Our target was a glycosyltransferase from Hyphomicrobiales, or possibly one domain of it. The site was a largely helical patch with neighbouring loops, and the binder was a nanobody of 118 residues.

Here is the target: MPAGKDLKIAMVSRMVWSKGADIAVEAVSIARGRGYDVSLSLYGTPDPSNPRSLSEDTLKNWSKLPGIEWHGSTRDVRQIWAAHDLACLPTRGGEGLPRSILEAGACGRAILTTDVPGCRDLVRDGQEGWLVPPDDAAALADRICALALDRQLVAQAGINARQRITSGFTEAHVMAQMSGIYRSFAMKPA

And here is the starting nanobody: QVQLVESGGGLVQPGGSLRLSCVASGFTSSNYSDNWFRQAPGKEREFVAGVSGIFNRPYYADSVKGRFTVSRDDAKNTVYLQMNSLKPEDTGVYYCKRYIYSRNLSLWGQGTQVTVSS

The predicted pose of the binder on its target:
């Protein structure tokens, strides 16, 4: 990834309130207003079955802001992580191990997420990435600003994330989580 | 052309209060954020407080949280910085900055001096 001016952040998730795209947009806007050269790419779509889904109009309006771009869905997340320095998931919680941050870490990207269950199980603050309080765009912005100034730290955290996921968070943790997901589908009609 | 003019600075004793104003003049039809920065002699300009234009929420540097309050009056095109419990380390020139999102453009005021000393 290019070193220097632009810290490229991606968020990959369904575009629903609980995942915190609004928090990510606000935090990047704060950081840019403070003079930092950072950008945010949002990947994912609204979920019509979720009563707290973000609307396409909201996402399109946010994408008019400089440094913010909504891309809709993608089939190959590896291309996303190849093009970005940092994964951001400012989730409000209600998740097990979030798939998107597992995938980002497996691709060698540092993880900036919230101190909620699941996220704190994967990310140790300062090692595979960083943890901020949920619902706190200012705290998220502060961390983004600090990371924009130290790209080597971001790169090292990405290396640590890949190592942790491939050696410690692999089969036992992923299988347990996938087994729970599979049992949930087997209990409900597709 | 958009111009920003700060006012309300002055000399105040520690523990005192000041209210800074930044009046924007000219055309501003797009989303923007307003931020306060300060610069002490021999130091770099540092962020103090701001208001997000997207969500209209205030945010603060750790050094001023709980003591300073930022607000906007859109009808007067003015942003305020209420500074309470002032300390000598708050001394500096305070600048208002408006970031206009659609133009990716930052506009700066000329600054107003705040001096906190006994």

We number each chain sequentially, without an antibody scheme. Every structure and outcome you will meet was computed, with the predicted interface judged and nothing measured.

At the outset, the nanobody's CDR2 lay along the target helix carrying Glu26 and Ile30. Framework residues Phe37 and Phe47 rested against the target's Arg34, while CDR3 reached the target's Arg32, Gly33 and the loop at Leu65 and Pro66. Each candidate was made from the best design so far, which we call the parent.

We began with S52I, R57N and N104D together, a variant predicted to bind worse and so dropped. In the parent, the binder's Ser52 grazed the target's Glu26, Arg57 formed a salt bridge with that glutamate, and Asn104 hydrogen-bonded to the target's Arg32. The candidate could not be placed reliably, and we could not yet blame any one mutation.

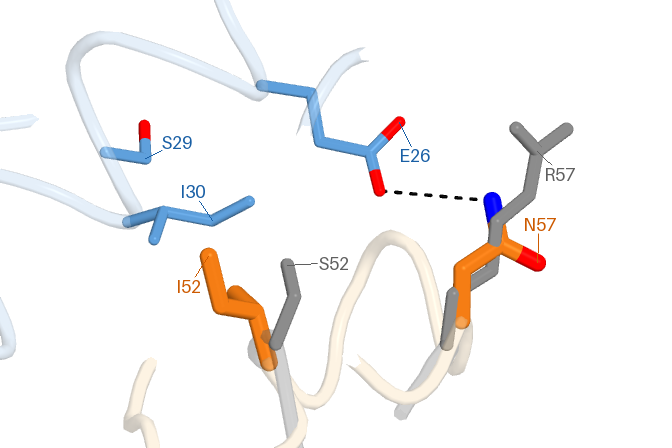
S52I and R57N near the target's Glu26, Ser29 and Ile30, with old side chains gray, new ones orange and target residues blue. Dashes in these pictures mark polar contacts in a single prediction; the description keeps to bonds found in a majority of the models.

Next came I54F, which appeared in the prediction to compromise binding. The binder's Ile54 had rested against the target's Leu65, whereas phenylalanine gave no dependable arrangement. Both are hydrophobic, so perhaps the larger, rigid ring was the wrong shape.

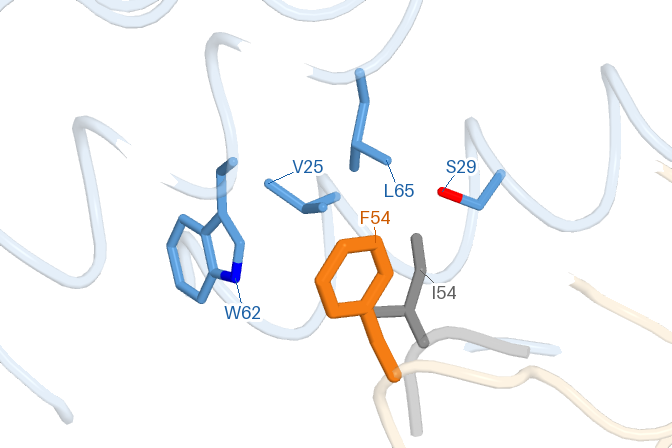
I54F with the target's Val25, Ser29, Trp62 and Leu65.

Introducing S52I alone decreased the predicted affinity. The light touch on the target's Glu26 gave way to an uncertain complex, suggesting little room for a branched side chain beside the helix. This mutation could by itself have accounted for the first candidate's result.

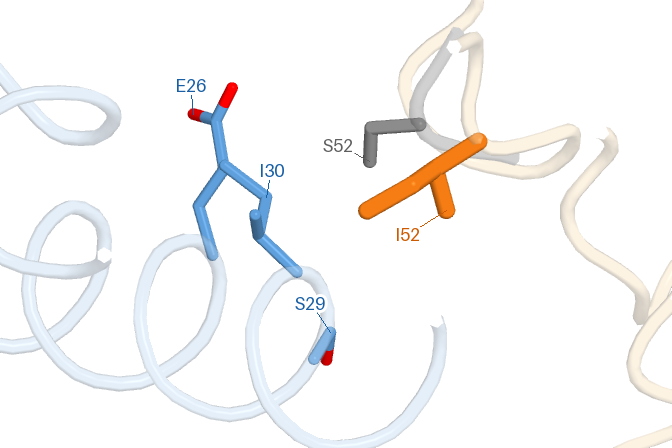
S52I beside the target's Glu26, Ser29 and Ile30.

Against the target, the Y59E form was predicted to perform worse than the parent. The binder's Tyr59 had lain against the target's Ile30 and Arg34. Glutamate might in principle pair with that arginine, but no convincing pose emerged, plausibly because the ring's broad surface was gone.

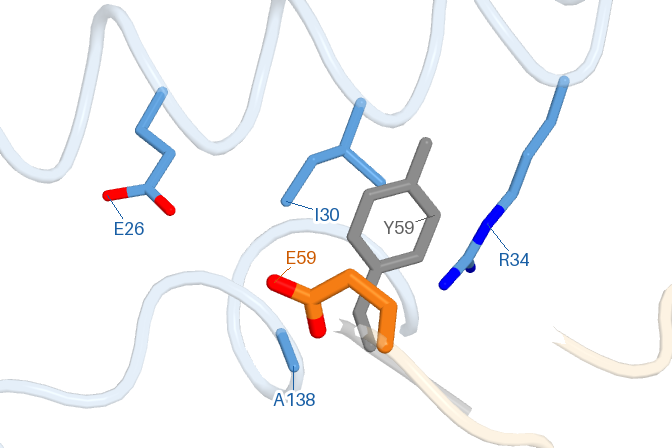
Y59E with the target's Glu26, Ile30, Arg34 and Ala138.

When we introduced S52K, what we saw was looser predicted binding. Lysine offered a positive charge near the target's Glu26, which serine had only brushed, yet the binder found no settled position. Two chemically different, larger residues had now fared badly here, pointing to size.

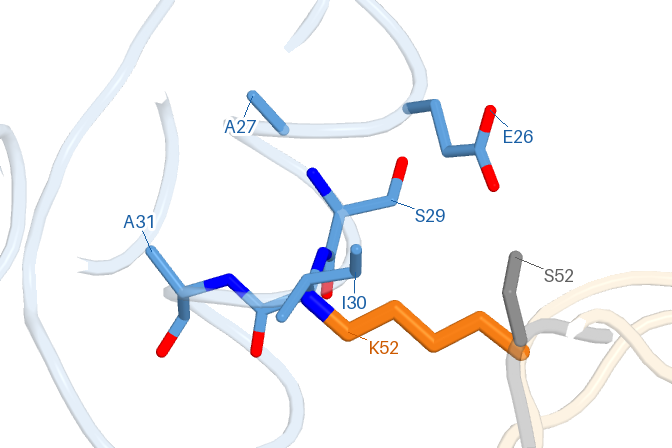
S52K laid onto the parent's pose, near the target's Glu26, Ser29 and Ile30.

The variant with S29F, S52M and N56D was dropped, with weaker binding predicted. The binder's Ser29 and Asn56 had made no consistent target contact, and the new complex was too uncertain to read. Methionine at 52 fitted our suspicion of crowding, though the other mutations may have contributed.

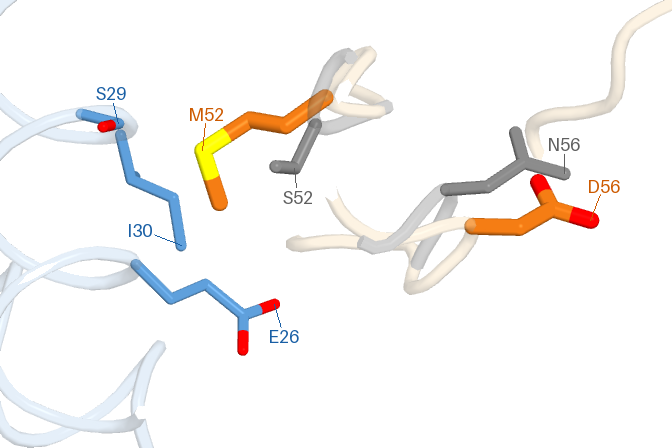
S52M and N56D laid onto the parent's pose, beside the target's Glu26, Ser29 and Ile30.

By the calculation, I54L appeared to be neutral, and we kept the parent. Leucine met the target's Leu65 just as isoleucine had. Elsewhere, the binder's Tyr99 gained contact with the target's Arg32, and its Asp62 was no longer close to the target's like-charged Asp142, with no net benefit. Position 54 seemed to accept an aliphatic residue of the same size.

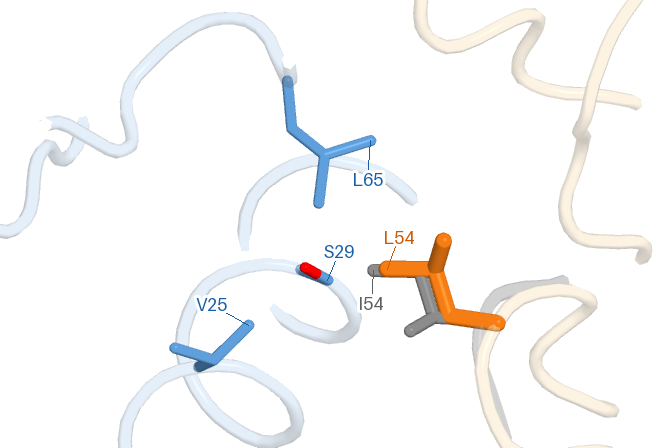
I54L with the target's Val25, Ser29 and Leu65.

Introducing S52V, F55Y and Y99R lowered the modelled affinity. The binder's Phe55 had nestled against the target's Asp22, Glu26 and Trp62, and Tyr99 against Gly33. No trustworthy pose remained. Arginine at 99 might have been repelled by the target's Arg32 and Arg34, but position 52 had grown again too, so the cause stayed open.

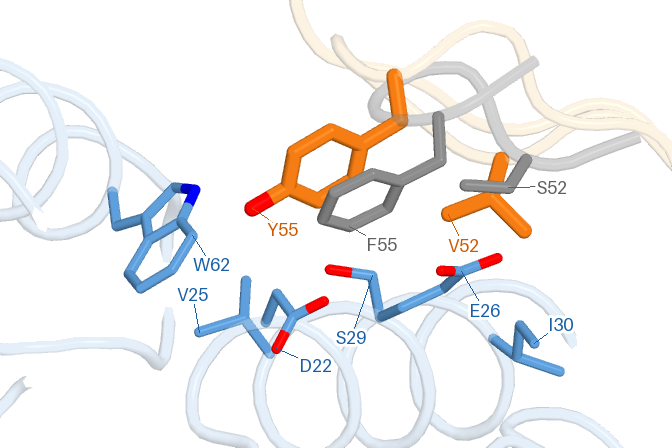
F55Y and S52V near the target's Asp22, Val25, Glu26, Ser29, Ile30 and Trp62.

The N104D form, now on its own, was predicted to perform better than the parent and took its place. The binder's Asn104 had hydrogen-bonded to the target's Arg32, and aspartate made a salt bridge there. Nearly the same shape now carried a complementary charge, the likely source of the gain. Notice that our first candidate had hidden this useful mutation among others.

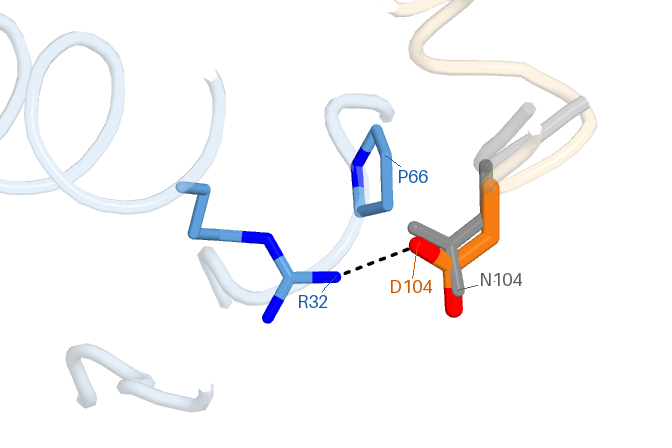
N104D with the target's Arg32 and Pro66.

When we introduced F55N, Y59V and Y99N, we saw much looser predicted binding. In this parent, the binder's Phe55 covered the target's Val25 and Glu26, Tyr59 covered Ile30 and Arg34, and Tyr99 lay against Arg32 and Gly33, hydrogen-bonding to the arginine. With all those rings removed, the complex was ill defined. Lost aromatic surface was a reasonable explanation, though we could not apportion it.

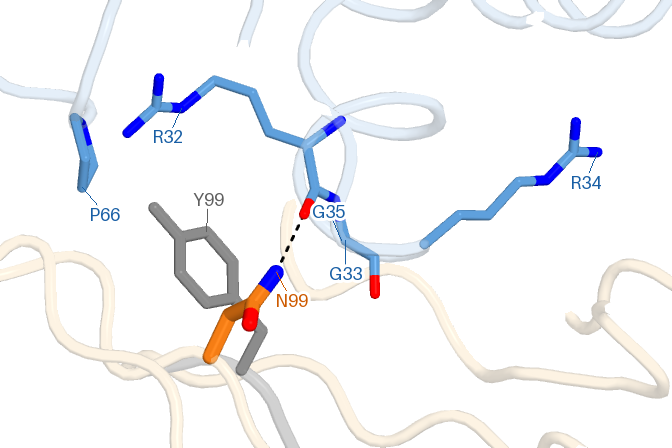
Y99N near the target's Arg32, Gly33, Arg34, Gly35 and Pro66.

The S33I, R57K and D104I variant was predicted to bind far worse, and was dropped. The binder's Ser33 had only skimmed the target's Gly33, but Arg57 and Asp104 had formed salt bridges with Glu26 and Arg32. Isoleucine cannot pair with arginine that way, which may partly explain why no reliable pose was found.

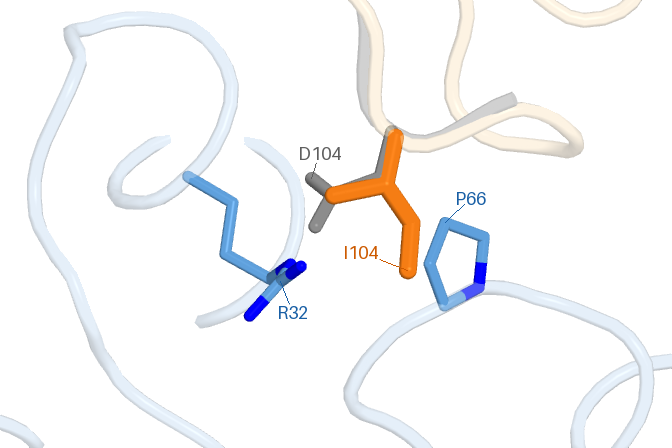
D104I laid onto the parent's pose, with the target's Arg32 and Pro66.

Then I54F returned, on the parent carrying Asp104, and appeared to compromise predicted binding severely. Again, isoleucine's contact with the target's Leu65 gave way to an unresolved complex. The salt bridge in CDR3 evidently could not make up for a ring here.

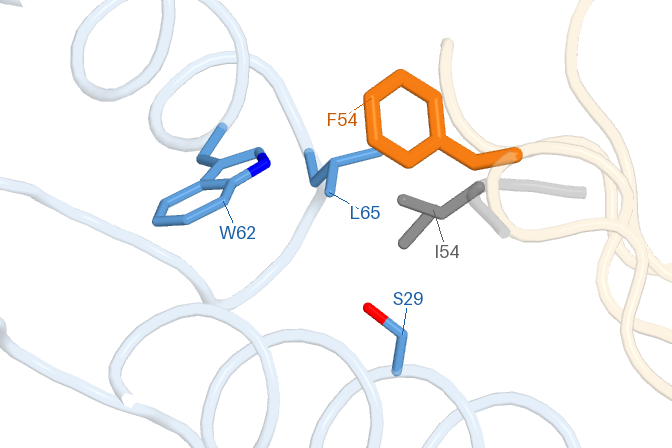
I54F near the target's Ser29, Trp62 and Leu65.

Introducing N31E, R57F and Y101F sharply decreased the computed affinity. The binder's Asn31 had no regular partner, Arg57 paired with the target's Glu26, and Tyr101 leaned on Leu65 and Pro66. The candidate had no credible placement. Leaving Glu26 facing a nonpolar ring was one possible cost, though no variant isolated it.

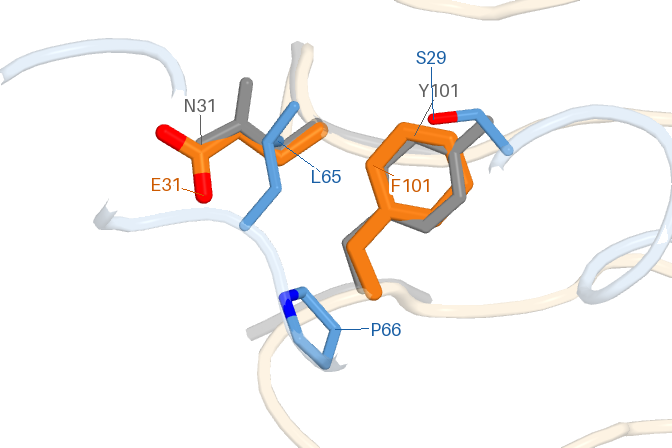
Y101F and N31E laid onto the parent's pose, with the target's Ser29, Leu65 and Pro66.

Against the target, the N35I form was predicted to outperform the parent, and we carried it forward. The binder's Asn35 had hydrogen-bonded to the backbone of the target's Gly33, and isoleucine instead sat against that glycine. Meanwhile the binder's Asp104 gained contact with Pro66, and Tyr99 lost its hydrogen bond to Arg32. Glycine leaves the helix surface open, so a snug nonpolar fit may have repaid the lost bonds.

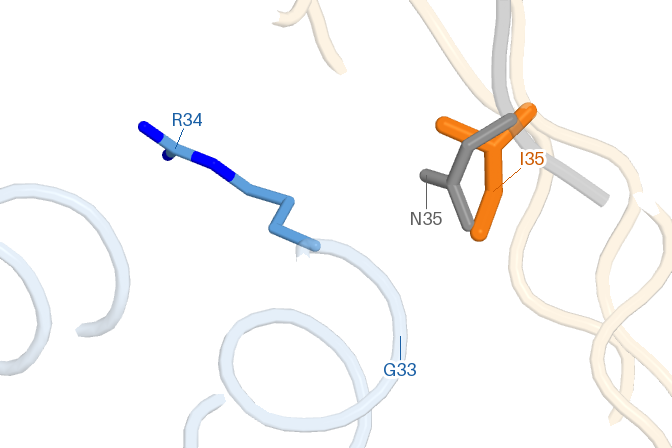
N35I beside the target's Gly33 and Arg34.

When we introduced F55Y, K97H and Y101V, predicted binding became far looser. The binder's Phe55 had contacted the target's Val25 and Glu26, Lys97 had hydrogen-bonded to the Gly33 backbone, and Tyr101 had spanned Ser29, Leu65 and Pro66. The new pose was uncertain. Histidine has less reach than lysine and valine less surface than tyrosine, but any of these mutations could have been responsible.

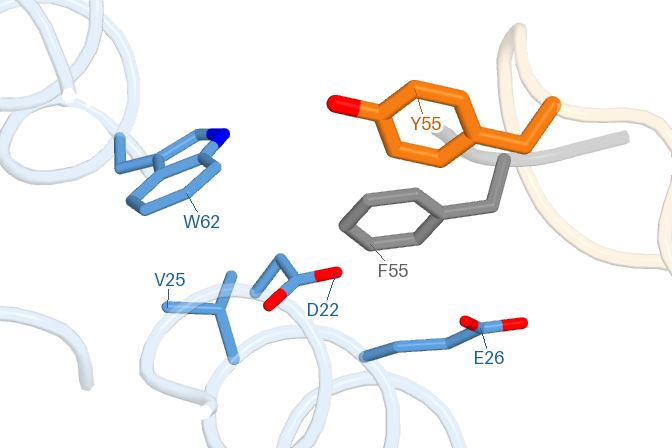
F55Y laid onto the parent's pose, near the target's Asp22, Val25, Glu26 and Trp62.

The variant with I35N, G53N and R57N was a keeper, predicted to bind far better. The binder's restored Asn35 regained its hydrogen bond to the target's Gly33 backbone. Asn57 hydrogen-bonded to Glu26 in place of the salt bridge, while position 53 made no lasting contact before or after. The binder's Phe55 gained the target's Ser29, and Ile54 left Leu65.

Reverting position 35 alone would only have recreated an earlier, lower-ranked parent, so the gain seemed to need G53N, R57N or both. Perhaps CDR2 settled differently on the helix, but the contacts did not explain so large an improvement.

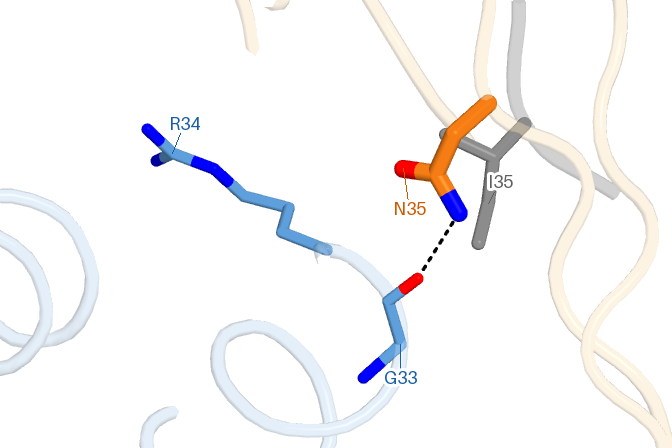
I35N with the target's Gly33 and Arg34.

That candidate was the best overall, with a confidently modelled interface and far better predicted binding than the start. It differed from the starting nanobody by G53N, R57N and N104D.

Here is its sequence: QVQLVESGGGLVQPGGSLRLSCVASGFTSSNYSDNWFRQAPGKEREFVAGVSNIFNNPYYADSVKGRFTVSRDDAKNTVYLQMNSLKPEDTGVYYCKRYIYSRDLSLWGQGTQVTVSS

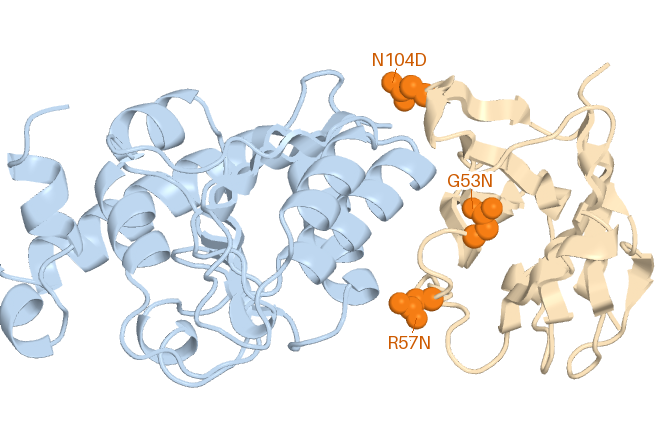
The whole final complex, with the target pale blue, the binder pale orange and side chains that differ from the start as orange spheres.

So what did this target want? The predictions favored an acidic residue at binder position 104, facing the target's Arg32, and a polar partner at 57 for Glu26, with asparagine there and at 53 in the best design. At the target's Gly33, the binder's Lys97 bonded to the backbone, and position 35 could offer either asparagine's hydrogen bond or isoleucine's nonpolar surface.

Aromatic residues carried much of the remaining interface: the binder's Phe55 on the target's Val25, Glu26 and Ser29, Tyr59 on Ile30, Arg34 and Ala138, Phe37 and Phe47 on Arg34, and Tyr99 and Tyr101 toward Pro66. Of these, only Tyr59 was tested alone. The predictions favored keeping those rings, keeping serine at 52, and using isoleucine or leucine at 54. What they advised against was a bulkier residue at 52, phenylalanine at 54, glutamate at 59, and shedding several aromatic contacts at once.